The target was a phage tail assembly chaperone-like domain-containing protein from Azospirillum.

Target sequence: MRIKITGDWGSIKAEVARRLAETDRYMQPDFPLTEACRQALTAYRQALRDLNHTFTSPAEVVFPPQPTIEKVKA

Starting antibody Fv: VH: QVQLVQSGAEVKKPGASVKVSCKASGYNITWHFMNWMRQAPGQGLEWMGWILQIVRKTTYADKFQGRVTFTLDTSISTAYMELSRLRSDDTAVYYCARGNGYRGQALDYWGQGTLVTVSS VL: DVVMTQSPLSLPVTLGQPASISCRSSQSLLRDKGNTYLHWYLQKPGQSPQLLIYLVSNRASGVPDRFSGSGSGTDFTLKISRVEAEDVGVYYCMQDVGPPSTFGQGTKLEIK

Folding the sequences together gives this model.
């Protein structure tokens, strides 16, 4: 369980942006993710973009955990 | 090859409960919305709510609040909808459908439907 | 709750002719970042609904390009450029701007 970010939409939006930025490099087409990990990261990032739709109040927001990065063996 | 396969038709008496299952294959049900809808005979679609496990959120339409429960068993990739205190106007085909997240609840894959008949 | 109103409710169409279905919402379906949460489904006779159009105008996978969606705010349209026999069924618009999600009443498309 992650510690709650502050209960306003500005802080939620900033944390979403930070988490999207942290995972941007893994979404490059040639990054060697397992297919399962690529699907999990895609879903994770979708869940982040949807938090203000999924939750009606910033105080209720629960952040999804970032998937463990799994790479195909070189 | 996402697929949602629902449990079979049920006949219930008023006051009973029904639990409909929806087995998913081809994706991980933890990461996607699972929506439940119903369609009474000759009527349109009615949204009942959704569950999203990865953020531990469940949302029910107000008219079902207190009578409906959505659960997931991720070990067998199965969603459940349980409706209690059944009455004759709960007779309907019940559907599960996967929501797309970022694209809202665009319901891109649907189960085949489960007829629940409530008769005295 | 956001009320979704479709018109017409019954739509007889000649094969090969265009068809148009209107959907109106009781409040705007636009949210932050410019997304408008309006979707269209087709329920063919005896089948489950299937997604046709998401977010106003994006065709779902496998949907022919004779289907198109348009609109903004509270007014939305589904168009079929040339109706084929396989298009028979009931069309539903759906909003999910926020819970509860709601559907229009349905438009039954039939071949004359």
């Amino acid at each position: 369980m992650r510690i709650k970010i502050t209960g306003d939409w500005g802080s939620i939006k900033a944390e979403v942006a930070r988490r999207l930025a942290e995972t941007d490099r893994y979404m490059q087409p040639d990054f060697p993710l397992t297919e399962a990990c690529r699907q999990a990261l895609t879903a994770y990032r979708q869940a982040l973009r949807d938090l203000n739709h999924t939750f009606t109040s910033p105080a209720e927001v629960v952040f999804p955990p970032q998937p463990t990065i799994e790479k195909v063996k070189a | 090859q996402v697929q949602l396969v629902q449990s079979g038709a049920e006949v219930k008496k008023p006051g009973a409960s029904v639990k409909v299952s929806c087995k998913a294959s081809g994706y991980n049900i933890t990461w996607h919305f699972m929506n439940w809808m119903r369609q009474a005979p000759g009527q349109g679609l009615e949204w009942m709510g959704w569950i999203l496990q990865i953020v531990r959120k469940t949302t029910y339409a107000d008219k079902f609040q207190g009578r409906v429960t959505f659960t997931l068993d991720t070990s067998i990739s199965t969603a459940y909808m349980e409706l209690s205190r059944l009455r004759s106007d709960d007779t309907a085909v019940y559907y599960c459908a996967r929501g797309n997240g970022y694209r809202g609840q665009a319901l891109d894959y649907w189960g085949q439907g489960t007829l629940v008949t409530v008769s005295s | 709750d956001v009320v979704m109103t479709q018109s017409p409710l019954s739509l007889p169409v000649t094969l090969g002719q265009p068809a148009s279905i209107s959907c109106r919402s009781s409040q705007s379906l636009l949210r932050d970042k410019g997304n408008t949460y309006l979707h269209w489904y087709l329920q063919k006779p005896g089948q489950s609904p299937q997604l046709l159009i998401y977010l106003v105008s994006n065709r779902a996978s496998g949907v022919p390009d004779r289907f198109s969606g348009s609109g903004s705010g509270t007014d939305f349209t589904l168009k079929i450029s040339r109706v084929e026999a396989e298009d028979v069924g009931v069309y539903y618009c759906m909003q999910d701007v926020g819970p509860p999600s709601t559907f229009g009443q349905g438009t039954k498309l039939e071949i004359k």

Nothing here was measured; every structure and every effect on binding is a prediction.

The first step put tryptophan in place of heavy Val55 and asparagine in place of light Asp32 (numbering each chain sequentially), and predicted binding was greatly reduced. The valine, in CDR-H2, had nestled against target Phe55, Val62 and Pro64, while the aspartate, in CDR-L1, only grazed target Asn52. The variant could not be placed reliably on the target. An indole may have been too large for that hydrophobic patch, but the two changes were not separated. The starting design remained the reference.

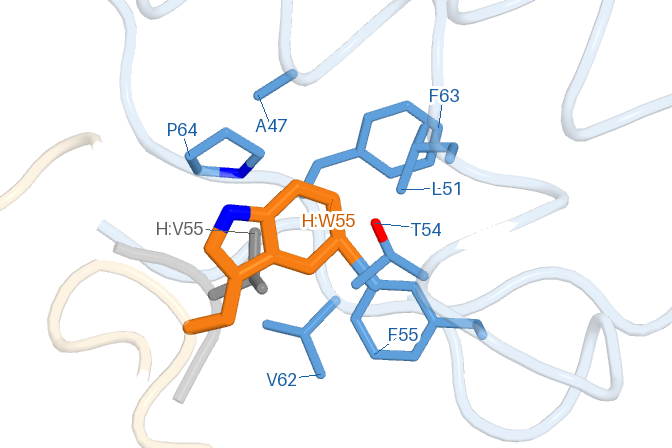
Tryptophan (orange) in place of heavy Val55 (gray), with target residues including Phe55, Val62 and Pro64 in blue. Throughout, dashed lines are the polar contacts of just the one model drawn; the description keeps to bonds found in a majority of the models.

Arginine in place of heavy Phe33 was computed to be strongly favorable, and this variant became the reference. The phenylalanine, in CDR-H1, had rested on target Thr54, and the arginine only brushed target His53 and Thr54. The gains appeared in CDR-H3: the heavy Gly101 backbone hydrogen-bonded to target Gln46, and heavy Tyr102 left target Arg49 to lie against target Thr42 and bond to its backbone. The arginine may therefore have acted indirectly, by letting that loop settle differently.

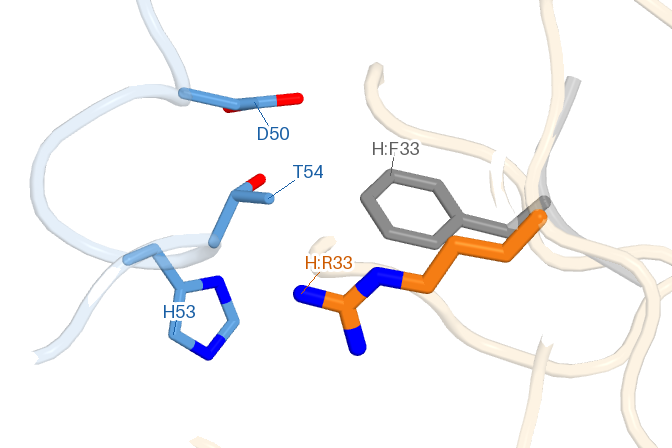
Arginine in place of heavy Phe33, with target Asp50, His53 and Thr54.

With serine in place of heavy Arg33, the design was far less likely to bind, by the model. Serine made no lasting contact with the target, and the new CDR-H3 hydrogen bonds disappeared. This supported the idea that the long, charged side chain helped position the loop, and arginine stayed.

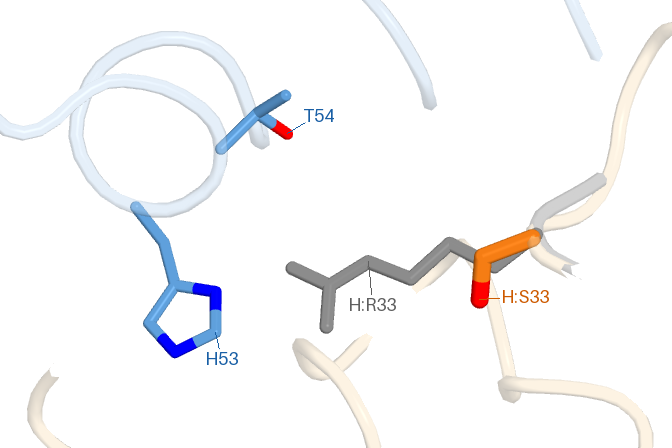
Serine in place of heavy Arg33, near target His53 and Thr54.

Threonine in place of light Arg31, together with leucine in place of light Tyr37, reduced predicted binding. Both original CDR-L1 residues had leaned on target His53, and the arginine also hydrogen-bonded to the backbone of target Asn52. Leucine kept its contact, but the short threonine lost hold of the target. A new hydrogen bond from light Lys33 to target Asn52 and a salt bridge from heavy Lys57 to target Glu60 apparently did not compensate. Neither change could be blamed alone, and neither was kept.

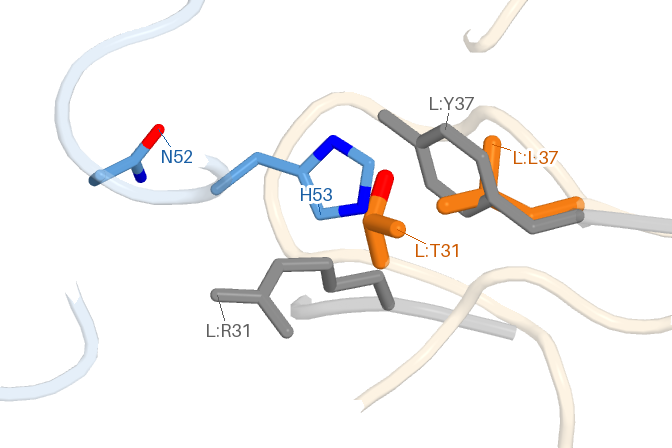
Threonine and leucine in place of light Arg31 and Tyr37, with target Asn52 and His53.

The next step, leucine in place of heavy Val55 with isoleucine in place of heavy Tyr102, was computed to be unfavorable. Leucine traded target Val62 for target Leu51 and Thr54. Isoleucine still touched target Gln46 but, lacking the ring and hydroxyl, lost both the packing and the hydrogen bond at target Thr42. Either change could have been responsible, and the reference stood.

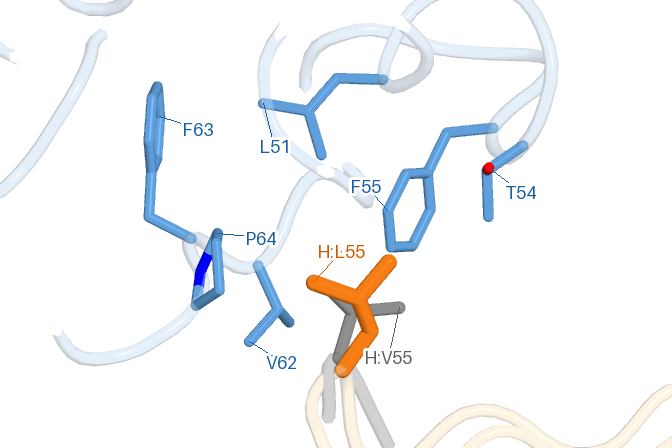
Leucine in place of heavy Val55, among target Leu51, Thr54, Phe55, Val62 and Pro64.

Methionine in place of heavy Arg56 left predicted binding essentially unchanged. This CDR-H2 arginine had no persistent partner on the target, and methionine only skimmed target Val62. The position seemed peripheral, and arginine was retained.

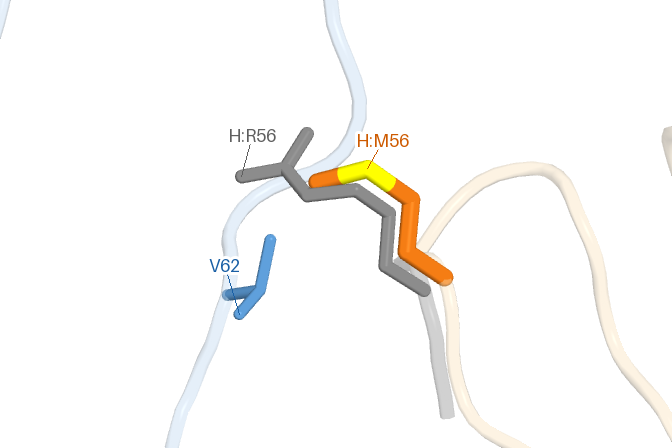
Methionine in place of heavy Arg56, beside target Val62.

Glutamate in place of light Asp96 was computed to be neutral and was not carried forward. This CDR-L3 residue hydrogen-bonded to target His53 through its own backbone both before and after, which probably explains why an extra methylene mattered so little.

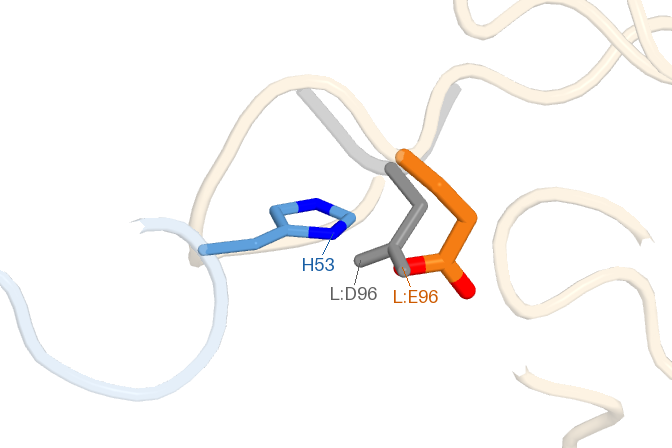
Glutamate in place of light Asp96, with target His53.

Glutamine in place of heavy Arg33 and isoleucine in place of heavy Lys57 together reduced predicted binding sharply. The contacts did not explain it: glutamine still grazed target Thr54, though no longer His53, and isoleucine lay against target Phe55 as the lysine had. Each change removed a positive charge. The earlier results at heavy position 33 made the loss of arginine the likelier cause, and both changes were dropped.

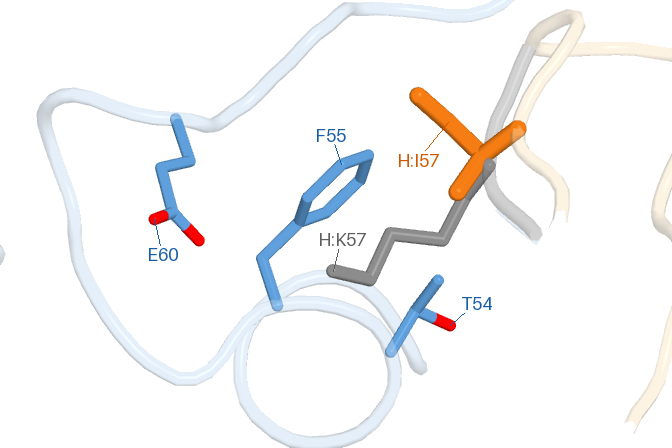
Isoleucine in place of heavy Lys57, with target Thr54, Phe55 and Glu60.

With leucine in place of heavy Ile54 and serine in place of heavy Gly101, predicted binding improved. The leucine, in CDR-H2, kept target Pro64 and exchanged target Pro65 for the helical Ala47, while serine preserved the backbone hydrogen bond to target Gln46. Heavy Trp31 shifted from target Tyr44 and Pro67 toward target Gln39, and heavy Lys57 formed a salt bridge with target Glu60. Leucine's different branching may have fitted better, or serine may have stiffened CDR-H3. Both passed into the new reference, with the credit unresolved.

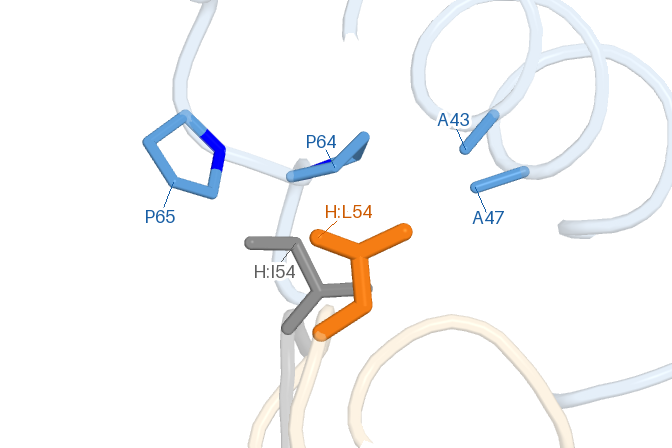
Leucine in place of heavy Ile54, with target Ala43, Ala47, Pro64 and Pro65.

Phenylalanine in place of heavy Trp31 gave a design about as likely to bind, by the model. The smaller ring covered the same target residues, Gln39, Ala40 and Ala43, with some reshuffling of contacts elsewhere. Alanines leave a shallow surface on a helix, and either flat ring seemed to suit it. Tryptophan stayed in the reference.

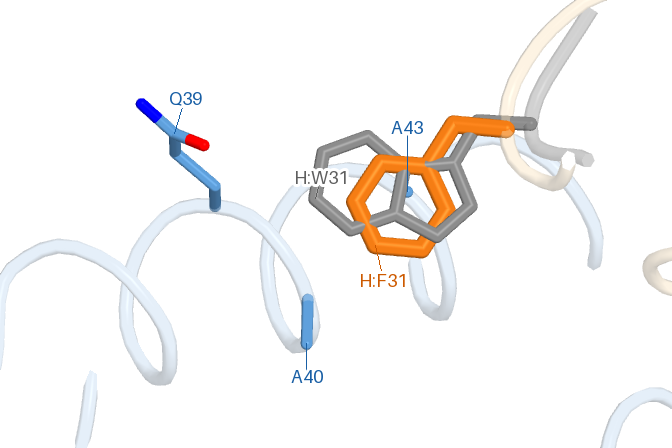
Phenylalanine in place of heavy Trp31, with target Gln39, Ala40 and Ala43.

Aspartate in place of both heavy Trp31 and light Arg31 was computed to be unfavorable. The heavy-chain aspartate kept only target Ala43, and the light-chain one lost target Asn52 and His53. A short carboxylate is a poor cover for a largely nonpolar surface and cannot donate a hydrogen bond to a backbone carbonyl, so both changes plausibly contributed. Neither was kept.

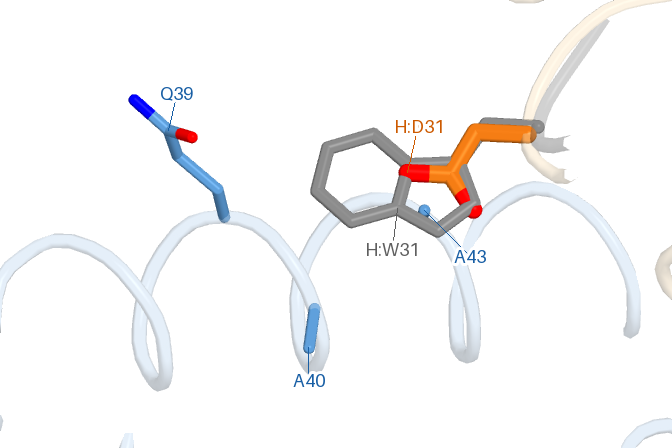
Aspartate in place of heavy Trp31, with target Gln39, Ala40 and Ala43.

When glutamine stood in place of light Arg31, predicted binding was about the same. Glutamine reproduced both the hydrogen bond to the backbone of target Asn52 and the contact with target His53, suggesting that a positive charge was dispensable here. The reference kept its arginine.

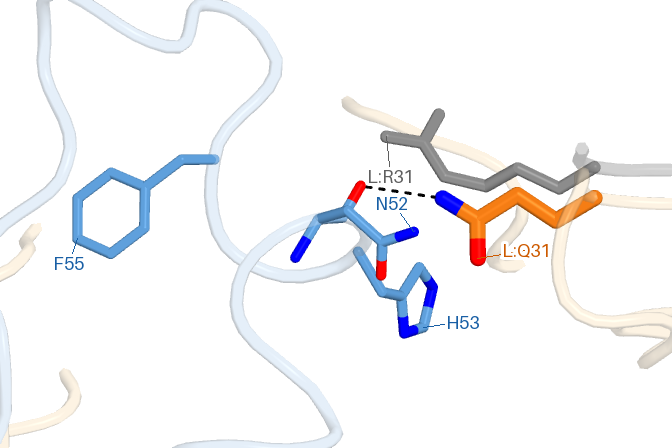
Glutamine in place of light Arg31, near target Asn52, His53 and Phe55.

Lysine in place of light Arg31 made no appreciable difference to predicted binding and was not adopted. It lay along target His53 without bonding to target Asn52. Since arginine, glutamine and lysine all reached the histidine, whereas threonine and aspartate did not, length seemed to matter more than the hydrogen bond.

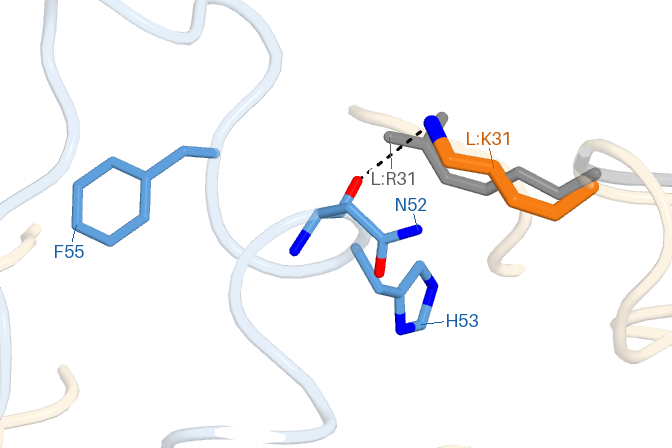
Lysine in place of light Arg31, near target Asn52, His53 and Phe55.

Leucine in place of heavy Val55, this time alone, made the design less likely to bind, by the model. It kept target Phe55 and Pro64 and added target Leu51 and Thr54, so touching more of the target was no advantage. Taken with the tryptophan variant, this suggested a snug site where extra bulk disturbed the fit. Valine remained.

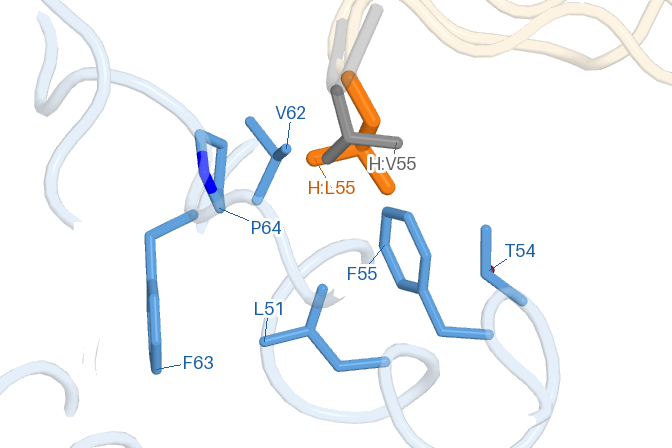
Leucine in place of heavy Val55, with target Leu51, Thr54, Phe55 and Pro64.

Phenylalanine in place of heavy Gln105 improved predicted binding and entered the reference. The CDR-H3 glutamine had hydrogen-bonded to target Asp50 and touched target His53; the ring gave up that bond and lay against both residues. Heavy Arg33 now hydrogen-bonded to target His53 and Thr54, and heavy Trp50 met target Thr54, although heavy Tyr102 lost its bond to target Thr42. Closer packing around the histidine probably outweighed the lost polar contacts.

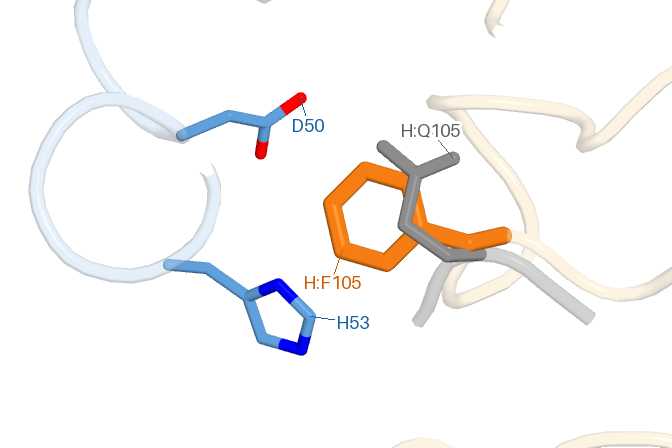
Phenylalanine in place of heavy Gln105, with target Asp50 and His53.

Alanine in place of light Pro99 was computed to be neutral. The contact between this CDR-L3 position and target Thr56 vanished, while the light Val97 backbone gained a hydrogen bond to target His53. Either the proline contributed little or the new bond offset its loss, and the reference stood.

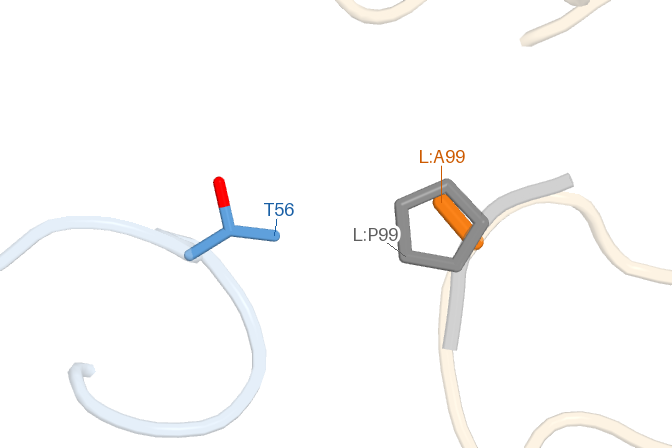
Alanine in place of light Pro99, beside target Thr56.

The best design overall carried arginine in place of Phe33, leucine in place of Ile54, serine in place of Gly101 and phenylalanine in place of Gln105, all in the heavy chain. Its predicted binding was greatly improved over the start, and its interface was modelled with confidence.

Final design: VH: QVQLVQSGAEVKKPGASVKVSCKASGYNITWHRMNWMRQAPGQGLEWMGWILQLVRKTTYADKFQGRVTFTLDTSISTAYMELSRLRSDDTAVYYCARGNSYRGFALDYWGQGTLVTVSS VL: DVVMTQSPLSLPVTLGQPASISCRSSQSLLRDKGNTYLHWYLQKPGQSPQLLIYLVSNRASGVPDRFSGSGSGTDFTLKISRVEAEDVGVYYCMQDVGPPSTFGQGTKLEIK

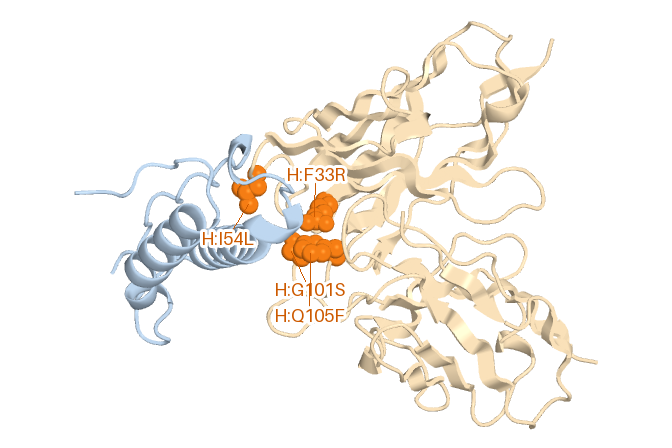
The final complex, with the target in pale blue, the binder in pale orange and the side chains that differ from the start as orange spheres.

The predictions favored a binder that closed around target His53 and Thr54. Arginine at heavy 33 was the clearest preference, and phenylalanine at heavy 105 added to it. Light Tyr37, the backbone of light 96 and a long side chain at light 31, whether arginine, glutamine or lysine, completed the enclosure. At the hydrophobic patch of target Phe55, Val62 and Pro64, the preference was for a compact valine at heavy 55, flanked by heavy Lys57 and Leu54, the latter tested only together with heavy Ser101. Along the target helix from Gln39 to Gln46, the favored designs offered an aromatic ring at heavy 31, a backbone hydrogen bond from heavy 101 and tyrosine at heavy 102. Heavy 56, light 96 and light 99 tolerated the changes tried. The predictions argued against giving up heavy Arg33 or enlarging heavy Val55 and, less certainly because those changes came in pairs, against short polar residues at position 31 of either chain.